Engineer: The target is TsaB, the dimerization subunit of the tRNA threonylcarbamoyltransferase complex, from Lentisphaerota.

Target sequence: MEIWAAIDLSGKEACFSAGAYPERRQMICESFAMKGRDSSSLLPKIEELLRTNSLSVNDISRWTAGTGPGNYTGLRIVSSLVSGIVFGRDSVFCRGIPSANAILSDMATSENENAAVVYPFEPGKVFVFCGTRRNGSIFRNMEVGGVFSTEEFLEKLSGMKYAVLERDLPVLSERVAENAVKVSVFPVQNLVFACPGSWERNSVRDLIYMRPAVNVAPMQIRTEL

Starting binder: MSREQLKAYLEHQANIINDFGDGSKAEVKEKDGKFYLDVIAGSEAALEEVKAFIVLVRYRMKE

This is the structural model for those sequences.
């Protein structure tokens, strides 16, 4: 029996799930707010959740990071955390799976059917992540999604089944929201066993940013370790 | 963790920061028997990553 885990910070809340493999038994599934984007609290909180379940970080052999779509800072933090957890450990592996795949996994779609998750992008525009169900798993369809005006989306793409995050409703057009499946709780547990294979040893890459980094005036930081 | 493993680990984390391409620069330095992670942070993400890195390194050092 192995313990596999997933972390996602594509939205405002951190989401963590762990489960037993090969049984695929869910053991932990929690969301929590990070105070003021205080990334230093992420690992301690995960350790607390594991400890209350008689586990530690060292009990987890496989780590899945949600790769978005999402904000740059959250995606980067989770990618770096997972990469740093697995580095230098021969029997511990990681991977990136699009965060949107977790949402699409729960949708009632048939084999080879396209479905989408729709995110606010800029005023009057949406970002569309399209996935296709193949053999029970979700795979991104790069030929369908992308950035669209609200009108283009409604005209050309809204015939697909699609979901939106409930949190995004205040900034989405009512016309987009009307026919969307609304997702209130990000289903991070769907990342844990998302698909077989594609494990790596050192890093998670291929993050899906909706917006570029927020620049600041250069700041020197020295940390003694 | 051995000193060589710690150095490799710190260099690994510095490379992650450098690879994001947001104008941030990270370097591992050694002085007076101590290691330092020096970062020129050019983004909010780099600032937050350094905070999480410190916690993670200290966690890994206890192994």
């Amino acid at each position: 029996m192995e313990i596999w885990a997933a972390i996602d910070l594509s939205g405002k809340e951190a989401c963590f799930s762990a489960g037993a493999y090969p049984e695929r038994r869910q053991m932990i599934c929690e969301s929590f707010a990070m105070k003021g984007r205080d990334s230093s609290s992420l690992l301690p909180k995960i350790e607390e959740l594991l400890r209350t379940n008689s586990l530690s970080v060292n009990d987890i052999s496989r780590w899945t990071a949600g790769t978005g779509p999402g904000n740059y800072t959250g995606l980067r933090i989770v990618s770096s955390l997972v990469s740093g957890i697995v580095f230098g450990r021969d029997s511990v592996f990681c991977r990136g799976i699009p965060s949107a795949n977790a949402i699409l996994s729960d949708m009632a779609t048939s084999e080879n059917e396209n479905a989408a998750v729709v995110y606010p992008f800029e005023p009057g525009k949406v970002f569309v992540f399209c996935g296709t169900r193949r053999n029970g798993s979700i795979f991104r369809n790069m030929e369908v999604g992308g950035v669209f005006s609200t009108e283009e989306f409604l005209e050309k793409l809204s015939g697909m089944k699609y979901a939106v995050l409930e949190r995004d409703l205040p900034v989405l057009s009512e016309r987009v929201a009307e026919n969307a499946v609304k997702v209130s709780v990000f289903p991070v547990q769907n990342l844990v066993f998302a698909c077989p294979g594609s494990w790596e040893r050192n890093s998670v890459r291929d993050l899906i940013y909706m917006r570029p980094a927020v620049n600041v005036a250069p700041m020197q930081i020295r940390t003694e370790l | 963790m051995s000193r060589e493993q710690l150095k490799a680990y710190l260099e690994h984390q510095a490379n992650i920061i450098n690879d994001f391409g947001d104008g941030s620069k990270a370097e591992v330095k050694e002085k007076d028997g101590k290691f330092y992670l020096d970062v020129i942070a050019g983004s909010e993400a780099a600032l937050e990553e350094v905070k999480a890195f410190i916690v993670l390194v200290r966690y890994r050092m206890k192994e």

Analyst: All structures and binding outcomes here are predicted rather than measured.

Engineer: With Leu56→Val/Glu63→Leu in the binder, would the complex be more or less stable?

Analyst: Far less stable, by prediction, so the starting design remains the baseline. In the binder's second helix, the shorter valine touches target Ile85 but loses Leu43. Terminal Leu63 trades a salt bridge with target Arg89 for contact with Asn58. Either loss could matter.

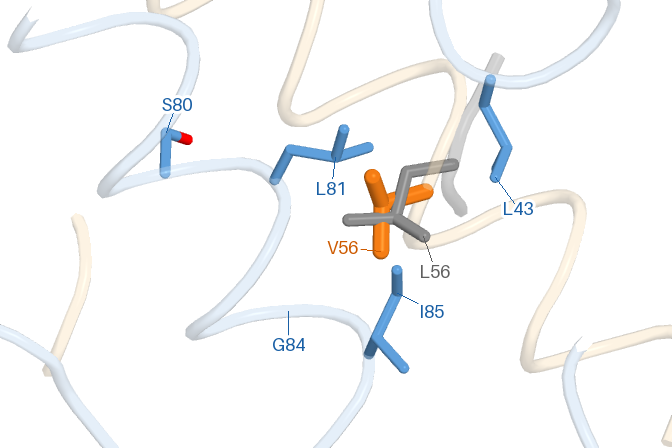
Leu56→Val, old side chain gray and new orange, with target Leu43, Leu81, Gly84 and Ile85 in blue. The close-ups each come from a single predicted structure, whose polar contacts are dashed; the description keeps to bonds found in a majority of the models.

Engineer: Is the Glu44→Tyr/Lys51→Met version a better binder than the baseline?

Analyst: No, it's predicted to be much poorer. Tyr44 keeps the backbone hydrogen bond to target Val214 and adds contact with Val216, while binder position 51 stays peripheral. These contacts don't explain the drop.

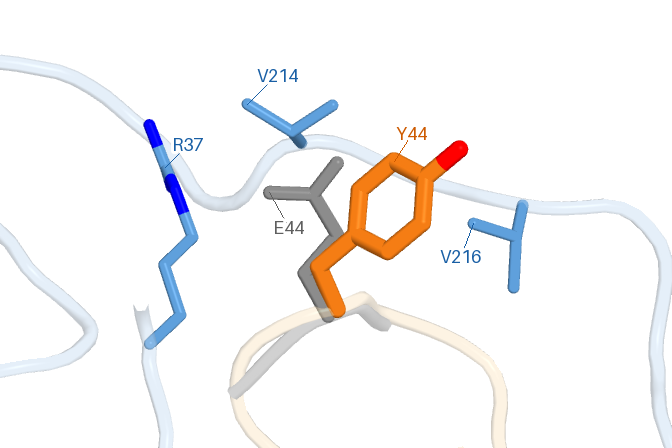
Glu44→Tyr beside target Arg37, Val214 and Val216.

Engineer: How would binding shift if the binder took on Asp38→Glu?

Analyst: It's expected to weaken. Either acid on this second-strand site forms a salt bridge with target Arg222, so the cost of the extra length has no clear cause.

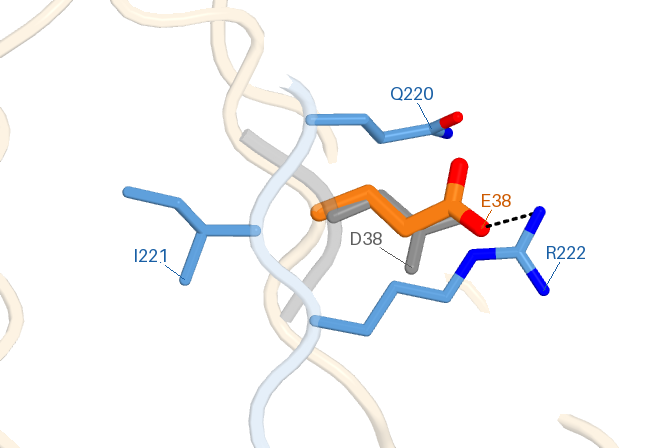
Asp38→Glu near target Gln220, Ile221 and Arg222.

Engineer: What does Gly42→Val/Ser43→Thr do to binding?

Analyst: It strengthens predicted binding and becomes the baseline. In this binder loop, Val42 keeps its backbone bond to target Val216 and gains contact with Pro218, while Thr43 settles against target Ala213. Added nonpolar contact plausibly helps, though neither replacement is tested alone.

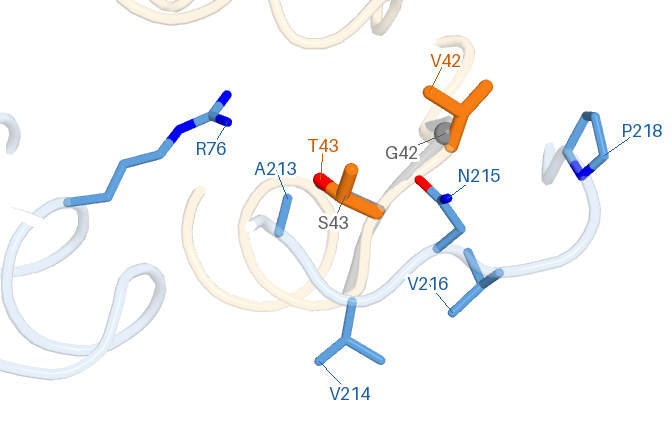
Gly42→Val/Ser43→Thr with target Ala213, Val216 and Pro218.

Engineer: Any binding benefit from His12→Val/Arg60→Leu?

Analyst: None, it's a predicted liability. Val12, in the first helix, still meets target Phe87. Leucine, however, cannot reproduce Arg60's hydrogen bonds to the target backbone at Gly84, Ile85 and Phe87, which may be the cost.

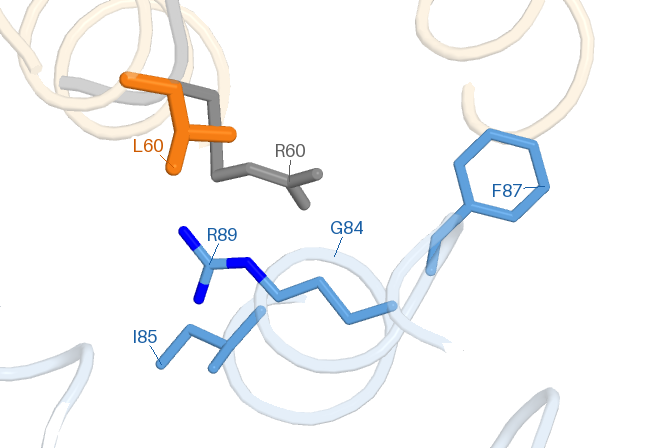
Arg60→Leu beside target Gly84, Ile85, Phe87 and Arg89.

Engineer: Assume Glu44→Asn/Ala45→Tyr goes in. Is binding predicted to drop?

Analyst: Yes, predicted to drop sharply. Asn44 retains the backbone bond to target Val214. Ala45, early in the second helix, nestles against target Tyr72, Thr73 and Arg76; tyrosine keeps only Thr73 and adds Ala213. The ring may be too large here.

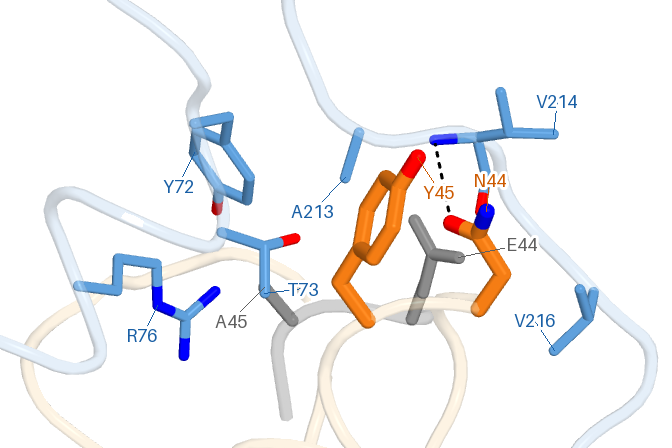
Glu44→Asn/Ala45→Tyr among target Tyr72, Thr73, Arg76 and Val214.

Engineer: Would Ala45→Glu alone make the complex more or less stable?

Analyst: Much less stable, as modelled. Glutamate gains hydrogen bonds to target Thr73 and Val214 but loses contact with Arg76. As in the previous round, binder Glu48 comes away from target Ile77, suggesting that larger residues at 45 disturb the helix's seating.

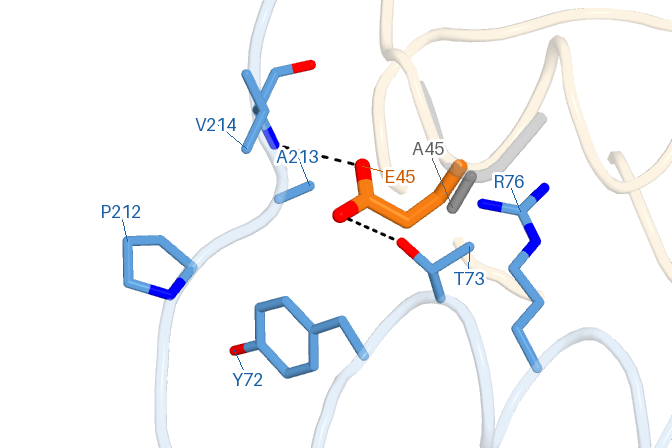
Ala45→Glu with target Tyr72, Thr73, Arg76 and Val214.

Engineer: Does the Leu56→Phe version bind better than the baseline?

Analyst: No, it's computed to bind more poorly. Phenylalanine touches the same target residues, Leu43, Leu81, Gly84 and Ile85, but binder Arg60 loses its bonds to the target backbone. The bulkier ring may displace that neighbour.

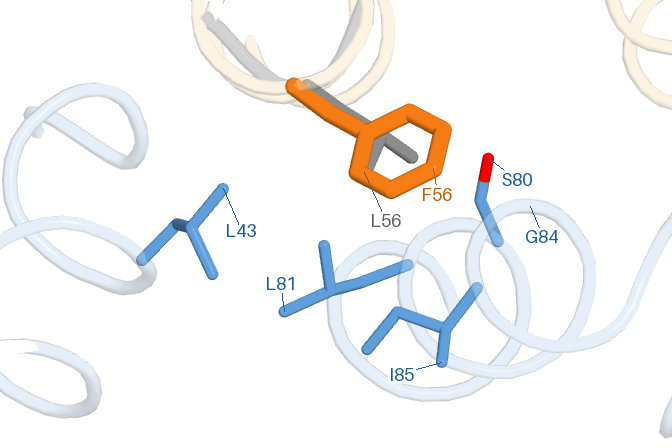
Leu56→Phe against target Leu43, Leu81, Gly84 and Ile85.

Engineer: How would binding shift with Ile16→Arg?

Analyst: It's predicted to strengthen, and this becomes the baseline. From the first helix, isoleucine only grazes the target. Arginine reaches far enough to hydrogen-bond with target Ser79, Ser203 and the Val204 backbone, apparently outweighing repulsion from nearby Arg76.

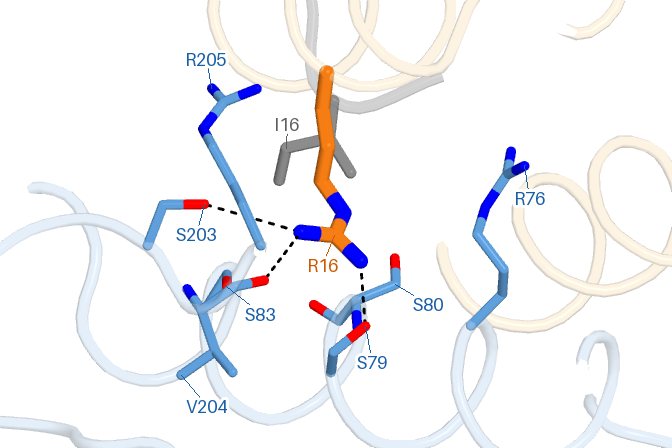
Ile16→Arg near target Arg76, Ser79, Ser203 and Val204.

Engineer: What does Tyr9→Ser/Arg16→Ile do to binding?

Analyst: Nothing notable; predicted binding holds steady, and the baseline keeps Tyr9 and Arg16. Serine gives up a hydrogen bond to target Gly84, and the arginine's bonds vanish too. New bonds from binder His12 and Gln13 to target Asn202 and Ser80 might compensate, but that is uncertain.

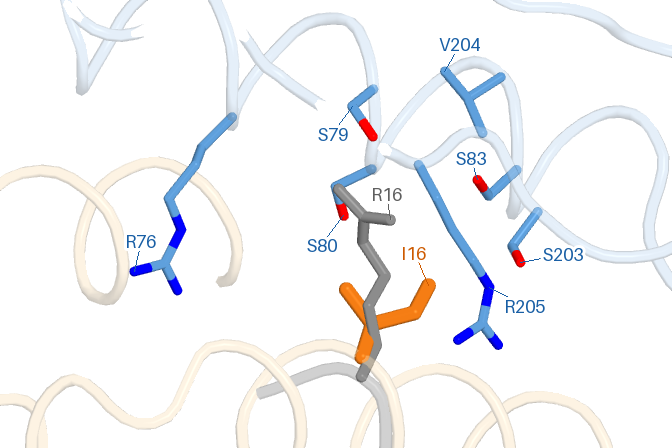
Arg16→Ile near target Ser79, Ser80, Ser83 and Ser203.

Engineer: Any benefit from Asp22→Ser/Glu48→Asp?

Analyst: None, the pair is expected to hurt binding. Ser22, in a loop, loses the salt bridge to target Arg76. The shorter Asp48 loses side-chain hydrogen bonds to target Ser39 and contact with Ile77. Both charge and reach could matter.

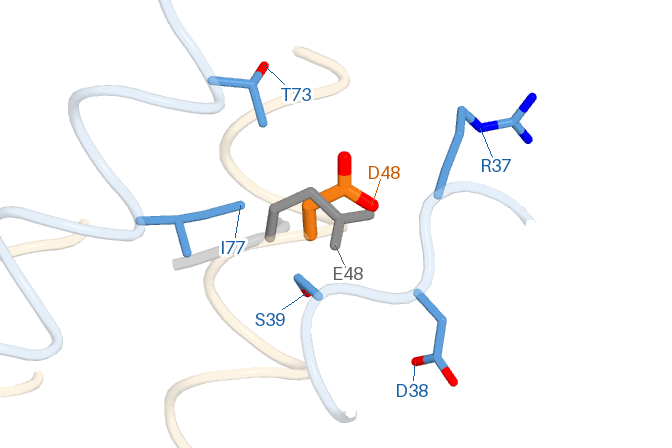
Glu48→Asp beside target Ser39, Thr73 and Ile77.

Engineer: Suppose Tyr9→His/Ala52→Ser is introduced. Does predicted binding drop?

Analyst: No, it's predicted to stay level, so the baseline stands. Histidine loses tyrosine's hydrogen bond but still rests on target Gly84 and Phe87. Ser52, small like alanine, stays against target Ser39. Preserved packing may explain the tolerance.

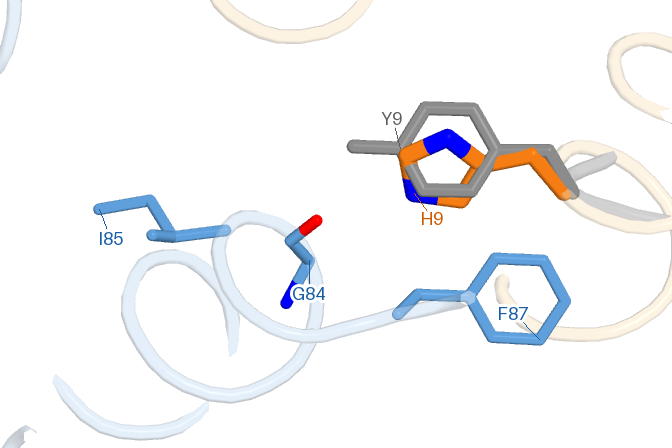
Tyr9→His with target Gly84, Ile85 and Phe87.

Engineer: With Asp38→Trp/Leu56→Asn in the binder, is the complex more or less stable?

Analyst: Less stable, by prediction. Tryptophan exchanges the salt bridge to target Arg222 for contact with Gln220. Polar Asn56 scarcely reaches the target's hydrophobic Leu43 and Leu81. Either change could be responsible.

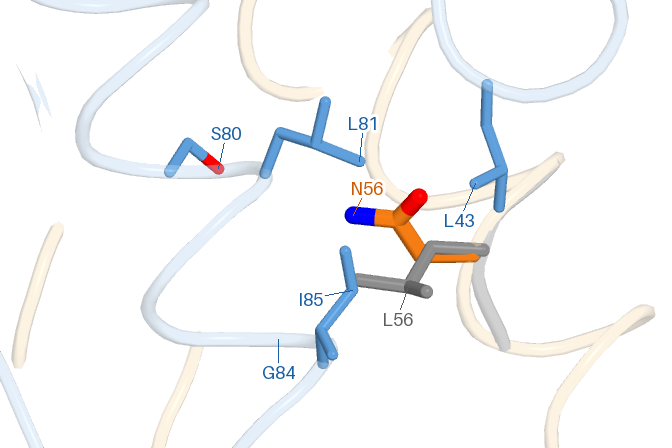
Leu56→Asn near target Leu43, Leu81 and Gly84.

Engineer: Is Phe20→Tyr/Ala41→Ile an improvement on the baseline?

Analyst: No, it's modelled as a poorer binder. Tyr20 still lies against target Arg76 and Leu207, and Ile41 keeps the backbone bond to target Met219. The retained contacts leave the decline unexplained.

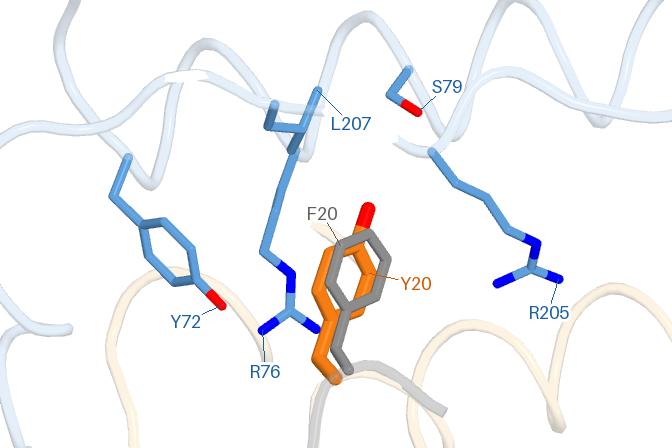
Phe20→Tyr beside target Arg76 and Leu207.

Engineer: How would binding shift with Leu37→Val/Glu63→Leu?

Analyst: It's expected to weaken. Val37 keeps its backbone pairing with target Thr223 but loses the packing there. Leu63 forfeits a hydrogen bond to target Asn58 and the salt bridge to Arg89. Both may contribute.

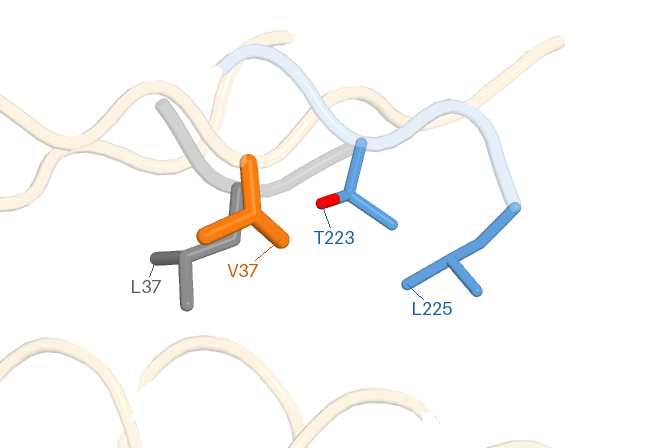
Leu37→Val with target Thr223 and Leu225.

Engineer: Which design comes out best overall?

Analyst: The one carrying Gly42→Val/Ser43→Thr/Ile16→Arg. It is predicted to bind far better than the start, with a confidently modelled interface.

Final binder: MSREQLKAYLEHQANRINDFGDGSKAEVKEKDGKFYLDVIAVTEAALEEVKAFIVLVRYRMKE

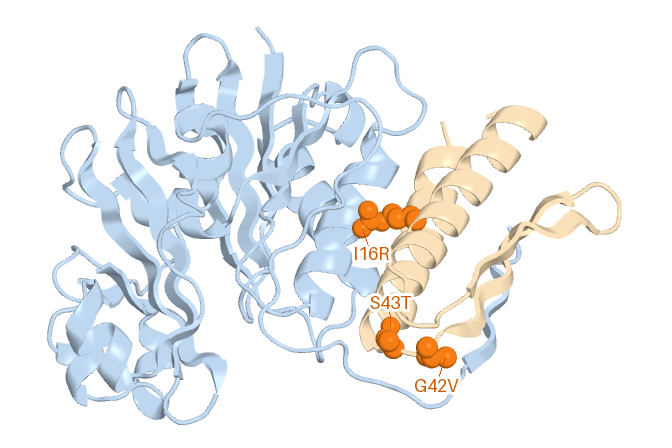
The final complex, target pale blue and binder pale orange, with side chains changed from the start as orange spheres.

Engineer: What does this target want from a binder?

Analyst: The predictions favor backbone pairing from binder positions 37, 39, 41, 42 and 44 along the target's Val214 to Thr223 stretch, with Val42 and Thr43 together adding packing. In the second helix they favor a small Ala45 and a medium hydrophobic Leu56. Arg16 supplies a long hydrogen-bond donor, although a design with Ser9 and Ile16 does about as well.

Paired replacements suggest, less firmly, keeping binder Glu48 for target Ser39, binder Arg60 for the target backbone, and acids at 22, 38 and 63 facing target arginines. Binder positions 9 and 52 appear more tolerant. The predictions argue against enlarging Ala45, lengthening binder Asp38, or making position 56 aromatic, and probably against making it smaller or polar.